Interviewer: The target is a DUF6916 domain-containing protein from Entotheonella, possibly just one domain of it: MARSLTPATFEGHEQETFYLMADETLVACELVEVERIKMPPPKKWGSAGHPLREEPFKIVFRGPLEHLLPQRTYPVRHDGLGELGGIFVVPIDKDEKGYYYEAIFN

The starting binder is a nanobody: EVQLVESGGGLVRAGGSLRLSCAASLRGISTSGLGVGWFRQDPGKEREFVAAISWGIDYPSYPDSVKGRFTISKDNARNAVYLQMNNLKPEDTAVYYCAVGKYSYLGFSEVDYWGQGTQVTVSS

Here is the predicted structure of the unmutated complex.
Amino acid sequence: MARSLTPATFEGHEQETFYLMADETLVACELVEVERIKMPPPKKWGSAGHPLREEPFKIVFRGPLEHLLPQRTYPVRHDGLGELGGIFVVPIDKDEKGYYYEAIFN
Amino acid sequence: EVQLVESGGGLVRAGGSLRLSCAASLRGISTSGLGVGWFRQDPGKEREFVAAISWGIDYPSYPDSVKGRFTISKDNARNAVYLQMNNLKPEDTAVYYCAVGKYSYLGFSEVDYWGQGTQVTVSS
């Protein structure tokens, strides 16, 4: 399963727990957002129905307030999806529910 | 009600510095997921992203064209956002707009509110 990640990997798993591995500790985070990023179509496109470039998207995880995870790539695991490989995340927000981390796939 | 009022624009020589301010009143809206920042615009062109900072965490974002020269900061107690512009170049000449919208670490994914703009002119 830890191959190419697409929006479909995460769609349908909002509000589910994903584990980010931080220095031997699994940090339980909730997937709170999956958003496909709009891109303009290429100026030219092959007539053979070649696909557009990769489907760009972003996801947002919310993690606990006791630990701010610095921006870096973390191995990510989900009970149903298995090991998803390394995902680069950046802290982008904080509220009373936790810290929010954005990963952009483009 | 959201009001964004820019100030601090003016004429400065190349190599100089200027500090823009934005009085940002965000009454009656949730700041969850929001950022505040700056765009600039030359006549006849689209607005260009300049800087953003998350409302909830001190995490600024800049394009390469201004990195190391411009610094965004906020003062939540004063409802103010600042853009410190150092080592200014003639190509920095533009109208600068304060903006509020959905924050992303690459800038804004959507801008919901704009200020009226303030002119910055950098002479050779």
């Amino acid at each position: 399963m830890a191959r190419s990640l697409t929006p479909a990997t995460f769609e349908g798993h909002e509000q589910e727990t994903f584990y980010l591995m931080a220095d031997e500790t699994l940090v339980a985070c909730e997937l709170v957002e999956v958003e496909r990023i709009k891109m303009p179509p290429p100026k030219k496109w092959g007539s053979a129905g070649h696909p557009l470039r990769e489907e760009p998207f972003k996801i947002v995880f919310r993690g606990p307030l006791e630990h701010l995870l610095p921006q870096r790539t973390y191995p990510v695991r989900h009970d149903g999806l298995g090991e998803l490989g390394g995902i680069f995340v950046v802290p982008i927000d904080k509220d009373e529910k936790g810290y929010y981390y954005e990963a952009i796939f483009n | 009600e959201v009001q964004l009022v820019e100030s601090g624009g003016g004429l400065v020589r190349a190599g100089g510095s200027l500090r823009l301010s934005c009085a940002a009143s965000l009454r009656g809206i949730s700041t969850s997921g929001l950022g505040v920042g700056w765009f600039r615009q030359d006549p006849g062109k689209e607005r260009e992203f300049v800087a953003a900072i998350s409302w909830g965490i001190d995490y600024p974002s800049y394009p390469d064209s201004v990195k190391g020269r411009f610094t965004i900061s906020k003062d939540n107690a004063r409802n103010a956002v600042y853009l410190q512009m150092n080592n200014l170049k003639p190509e920095d000449t533009a109208v600068y707009y304060c903006a509020v919208g959905k924050y992303s670490y690459l800038g804004f994914s959507e801008v919901d509110y704009w200020g009226q703009g303030t002119q910055v002119t950098v002479s050779s």

Where do they meet?

Designer: Mostly on the target's strands, where hydrophobic F88, V90, P91, I92 and I104 lie among charged E33, E35, K58, D93 and E102. The nanobody reaches them with its CDR loops. Numbering is sequential along each chain, with no antibody scheme. All structures and outcomes here come from computation rather than experiment.

Interviewer: Call the best design so far the template. What does S32L+Y59W do to it?

Designer: The modelled interaction gets far weaker. In the template, binder S32 grazes target D93 and D95, while binder Y59 hydrogen-bonds to target Q71 and rests against Q71, V90 and P91. The candidate has no reliable placement, so neither substitution can be singled out.

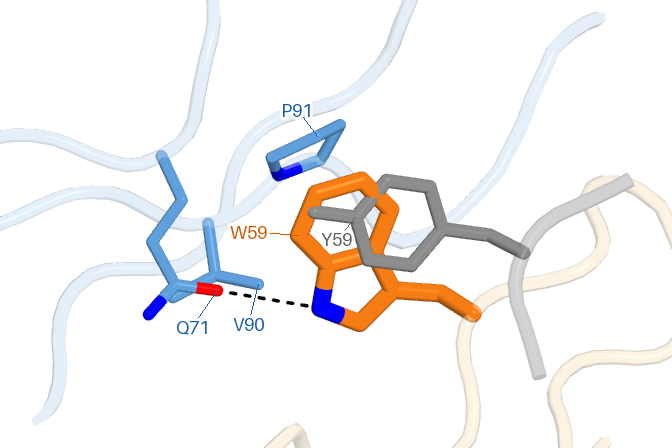
Y59W near target Q71, V90 and P91, with the old side chain gray, the new one orange and target residues blue. Dashes in these pictures mark polar contacts in a single prediction; the text goes by what most predictions agree on, which may be fewer bonds.

Interviewer: What about G33S+S54K?

Designer: It is a far poorer predicted binder. The backbone of binder G33 originally hydrogen-bonds to target D93, and binder S54 to the backbone of target I92. Larger side chains may crowd these close approaches, but the new arrangement is uncertain.

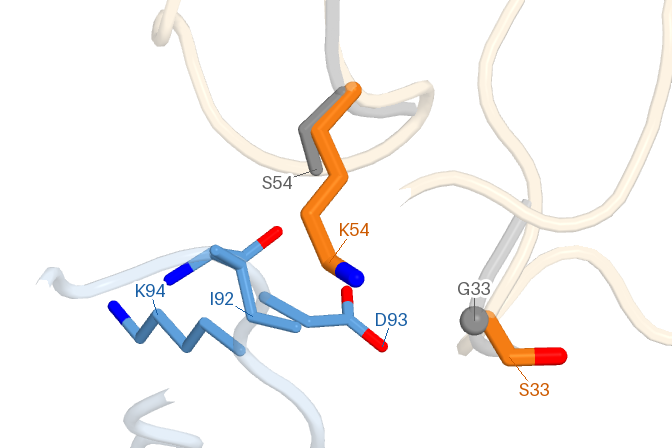
G33S+S54K overlaid on the template's pose, with target I92, D93 and K94.

Interviewer: And S32G+L106F?

Designer: Predicted binding gets much weaker. Binder L106 normally lies against target I104. A rigid ring might fit badly there, or glycine might loosen CDR1; without a trustworthy pose, both remain guesses.

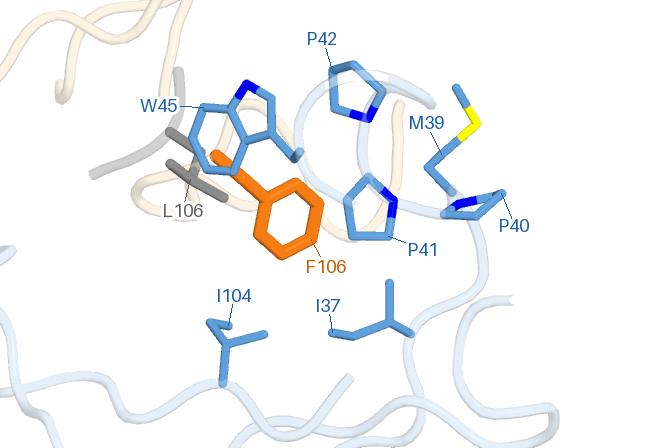
L106F with target I37, M39, P40, P41, P42, W45 and I104.

Interviewer: How does Y59G fare alone?

Designer: The modelled interaction weakens sharply, and no clear pose emerges. Glycine removes the side chain that meets target Q71, V90 and P91. Lost coverage or a more flexible CDR2 could be responsible.

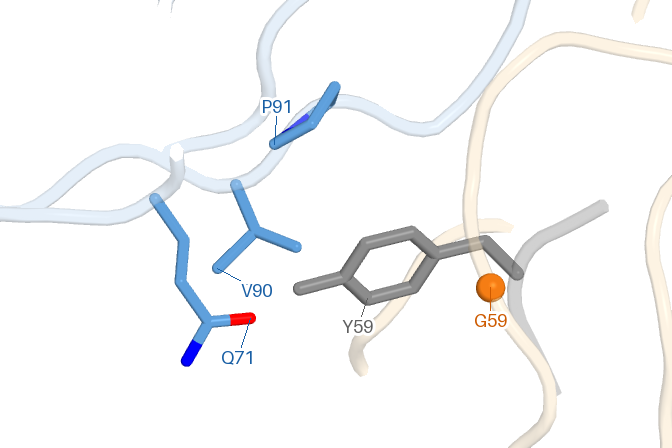
Y59G overlaid on the template's pose, with target Q71, V90 and P91.

Interviewer: What happens with S54A+Y103P?

Designer: This is a much poorer predicted binder, with no dependable placement. Both original residues meet target I92. Alanine lacks serine's hydrogen-bonding hydroxyl, while proline removes an aromatic ring and constrains the backbone, so either could hurt.

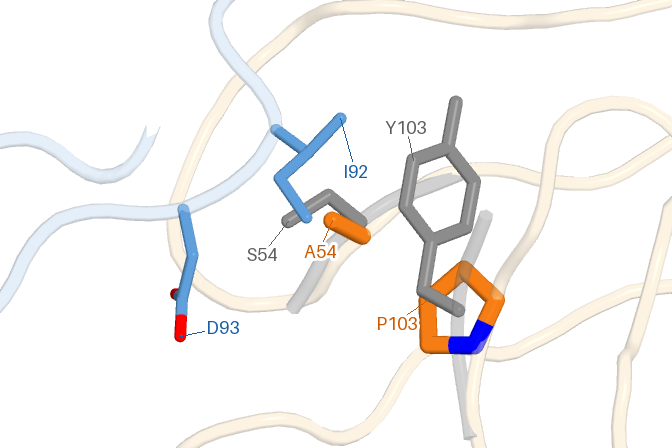
S54A+Y103P overlaid on the template's pose, with target I92 and D93.

Interviewer: And G56N?

Designer: The modelled interaction gets stronger. Binder G56, in CDR2, only brushes target D93 and K94, whereas asparagine hydrogen-bonds to D93. An amide is a good donor for a carboxylate, which plausibly explains the gain. This candidate becomes the template.

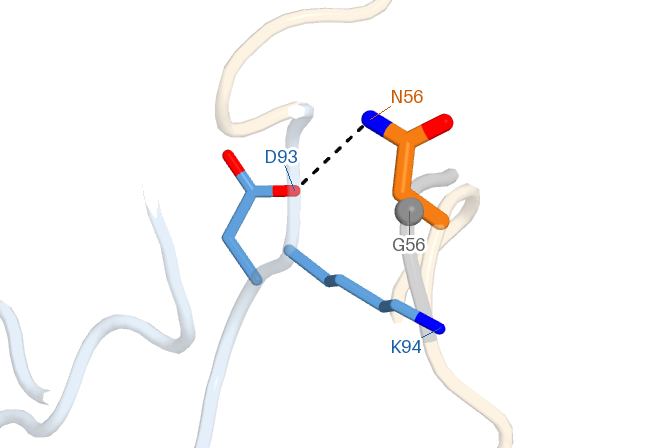
G56N with target D93 and K94.

Interviewer: What does S32Y+K102N do?

Designer: It makes a far poorer predicted binder. The new tyrosine leans on target Y100, but binder K102's salt bridges to target E33 and E35 vanish, and asparagine finds no lasting partner. Losing the charge is a likely cause, though it is not isolated.

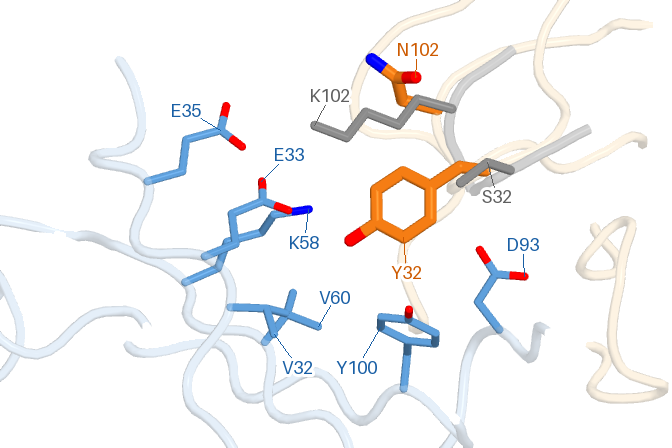
S32Y+K102N with target V32, E33, E35, K58, V60, D93 and Y100.

Interviewer: How about Y59L+Y103F?

Designer: That is a better predicted binder. Binder F103 keeps tyrosine's contact with target I92. Binder L59 gives up target Q71 and only skims V90, P91 and I92, and binder S54 loses its hydrogen bond. These contacts don't explain the gain. Both substitutions join G56N in the template.

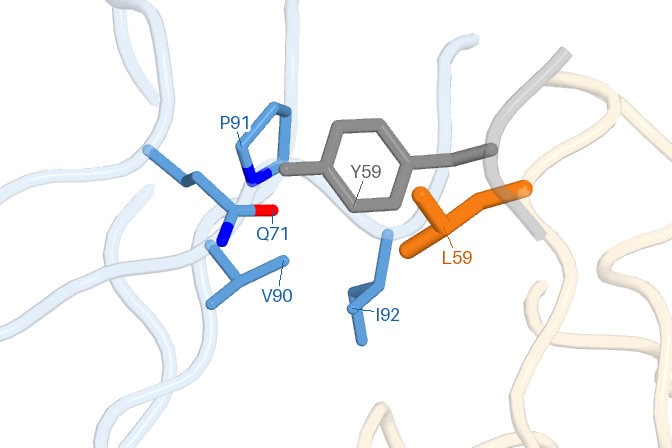
Y59L with target Q71, V90, P91 and I92.

Interviewer: And S54T?

Designer: The modelled interaction gets far weaker. Serine now hardly reaches target I92; threonine presses against it, the pose shifts, and binder I57 meets target K94. The extra methyl may push the nanobody out of a better position despite adding contact.

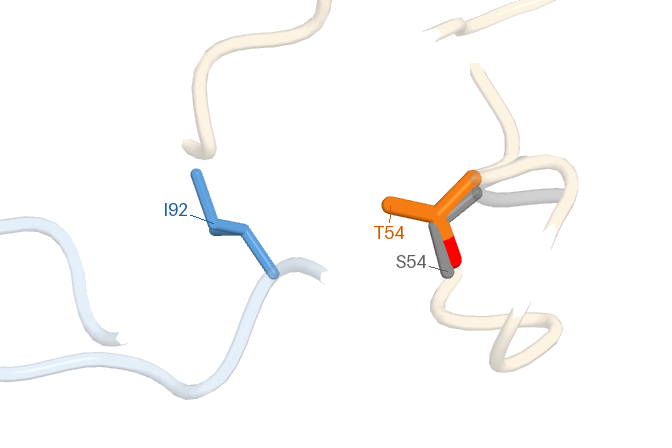
S54T with target I92.

Interviewer: What comes of S104L+Y105W?

Designer: A much poorer predicted binder, whose placement is unresolved. In the template, binder S104 and the backbone of Y105 hydrogen-bond to target E102, while the tyrosine covers target F88, V90, E102 and I104. Leucine removes a hydroxyl, and both substitutions add bulk that may not fit.

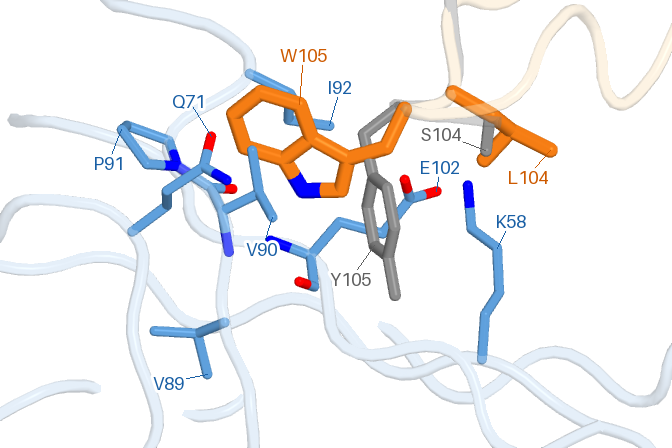
S104L+Y105W overlaid on the template's pose, with target K58, Q71, V89, V90, P91, I92 and E102.

Interviewer: And Y105I by itself?

Designer: Predicted binding weakens greatly. Isoleucine keeps the backbone hydrogen bond and still touches target V90, E102 and I104, but misses F88. Hydrophobicity alone seems insufficient; tyrosine's reach and flat ring probably matter.

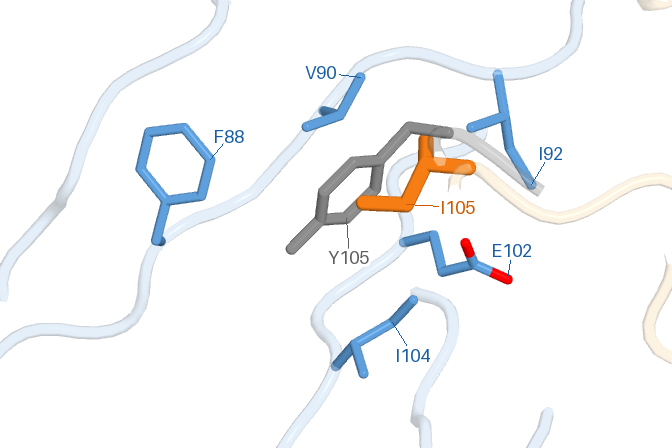
Y105I with target F88, V90, I92, E102 and I104.

Interviewer: What does K102R do?

Designer: The modelled interaction is essentially unchanged, and the template keeps lysine. That lysine now pairs with target E33; arginine reaches E35 too, but both sit near the like charge of target K58. Either positive residue appears to serve.

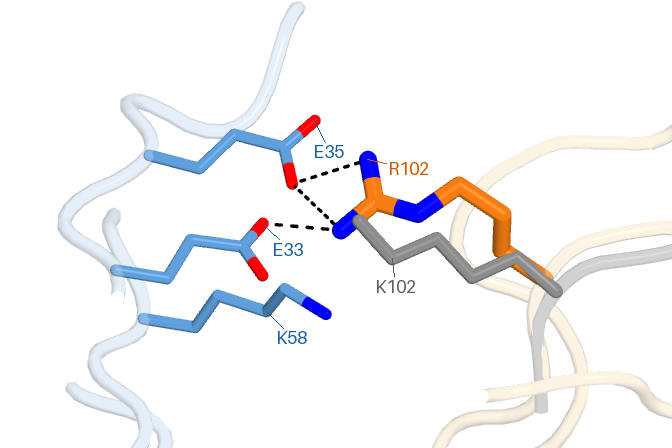
K102R with target E33, E35 and K58.

Interviewer: How about S32N+Y105L?

Designer: It is a far poorer predicted binder. Binder N32 stays peripheral. Leucine trades target F88 for I92, and binder I57 loses target Y99. The missing F88 contact echoes Y105I, although the paired substitutions prevent firm attribution.

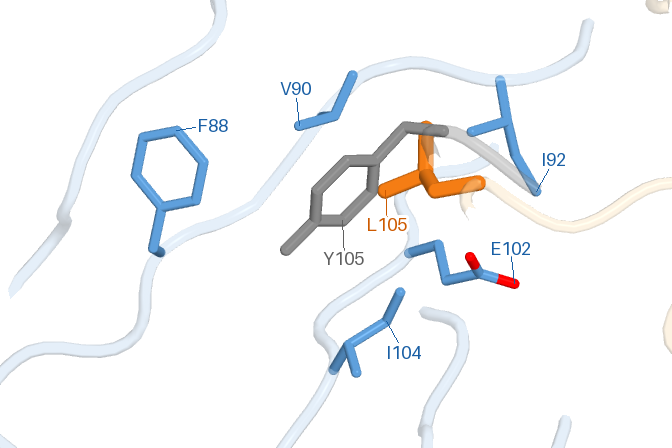
Y105L with target F88, V90, I92, E102 and I104.

Interviewer: And G33Y+Y105V?

Designer: The modelled interaction gets weaker. Binder Y33 keeps its backbone hydrogen bond and settles against target I92, D93 and Y100, but valine loses target F88 and I104. The pose shifts: binder S54 regains its hydrogen bond, I57 reaches target K94, and binder K102 loses its salt bridge. The gains may partly offset the losses.

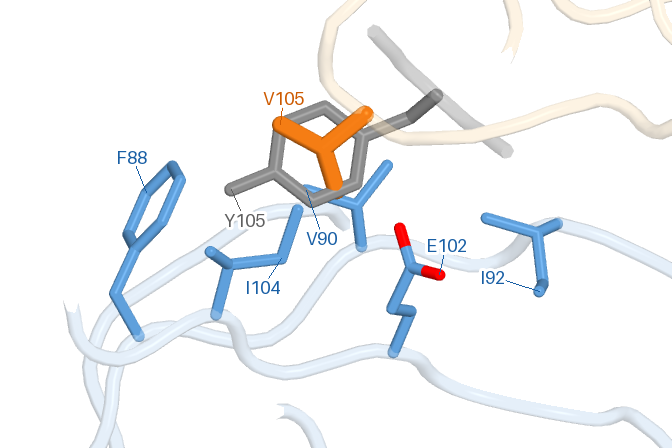
Y105V with target F88, V90, I92, E102 and I104.

Interviewer: What happens with L106G?

Designer: Predicted binding becomes far weaker. Glycine loses leucine's contact with target I104, and neighbouring binder Y105 stops lying against target E102 and I104, hydrogen-bonding to Q71 instead. Leucine may therefore also hold the tyrosine in place.

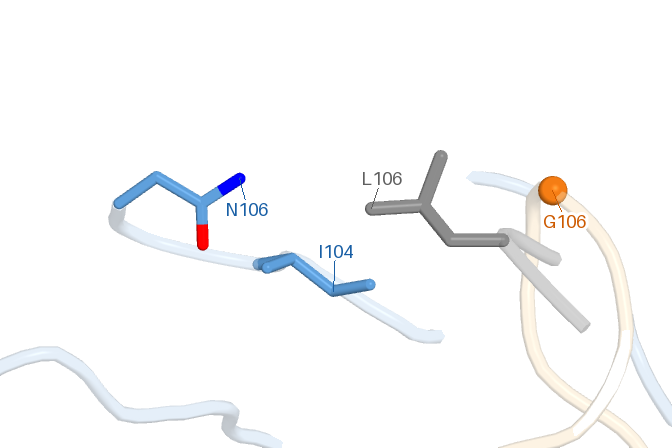
L106G with target I104 and N106.

Interviewer: And S32T+S104A?

Designer: This candidate is a much poorer predicted binder and cannot be placed reliably. Binder S32 only grazes target D93, so I suspect the loss of the serine hydroxyl facing target E102, but threonine could contribute.

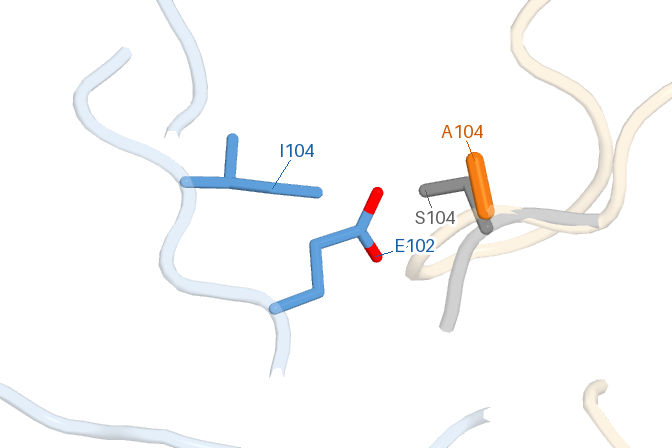
S104A overlaid on the template's pose, with target E102 and I104.

Interviewer: What about G33R+F103W?

Designer: The modelled interaction weakens greatly. Binder R33 keeps its backbone bond to target D93 and forms a salt bridge with target E33, while binder K102 loses its own. Tryptophan only skims target I92. Arginine may merely displace an existing partner while the larger ring fits less well.

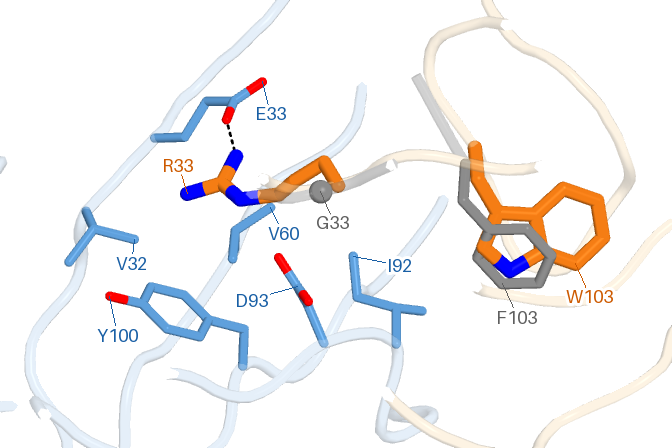
G33R+F103W with target V32, E33, V60, I92, D93 and Y100.

Interviewer: And S104G+L106G?

Designer: It gives a far poorer predicted binder, with no convincing pose. The side chains meeting target E102 and I104 are gone, and the glycines probably make CDR3 floppier.

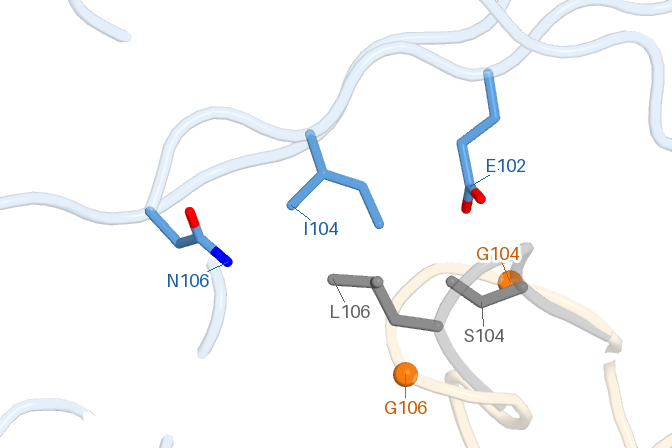
S104G+L106G overlaid on the template's pose, with target E102, I104 and N106.

Interviewer: Which design comes out best?

Designer: G56N+Y59L+Y103F, a far better predicted binder than the start, with moderate confidence in its modelled interface: EVQLVESGGGLVRAGGSLRLSCAASLRGISTSGLGVGWFRQDPGKEREFVAAISWNIDLPSYPDSVKGRFTISKDNARNAVYLQMNNLKPEDTAVYYCAVGKFSYLGFSEVDYWGQGTQVTVSS

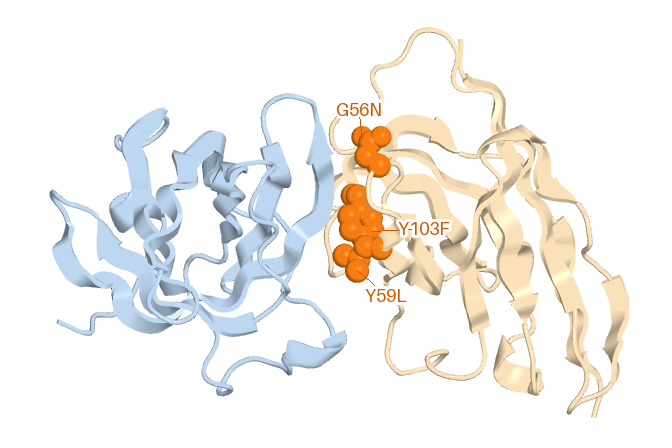
The final complex, with the target pale blue, the binder pale orange and the G56N, Y59L and Y103F side chains as orange spheres.

Interviewer: So what does this target want from a binder?

Designer: The predictions favor a CDR3 that covers the hydrophobic strand surface and pairs with the acids around it. That means lysine or arginine at binder 102 for target E33, phenylalanine at 103 against target I92, and serine at 104 for target E102. They also favor tyrosine at binder 105, spanning target F88, V90, E102 and I104, and leucine at 106 on target I104.

Around target D93, they favor the backbone hydrogen bond from binder G33, an amide at binder 56, and binder I57 lying across target P91, I92, D93 and Y99. Leucine serves at binder 59, at least alongside F103.

They argue against glycine at binder 59 or 106, threonine at 54 and aliphatic replacements at 105. Removing the charge at 102 or the hydroxyl at 104, or enlarging 33, also looks unfavorable, though that evidence comes only from paired substitutions.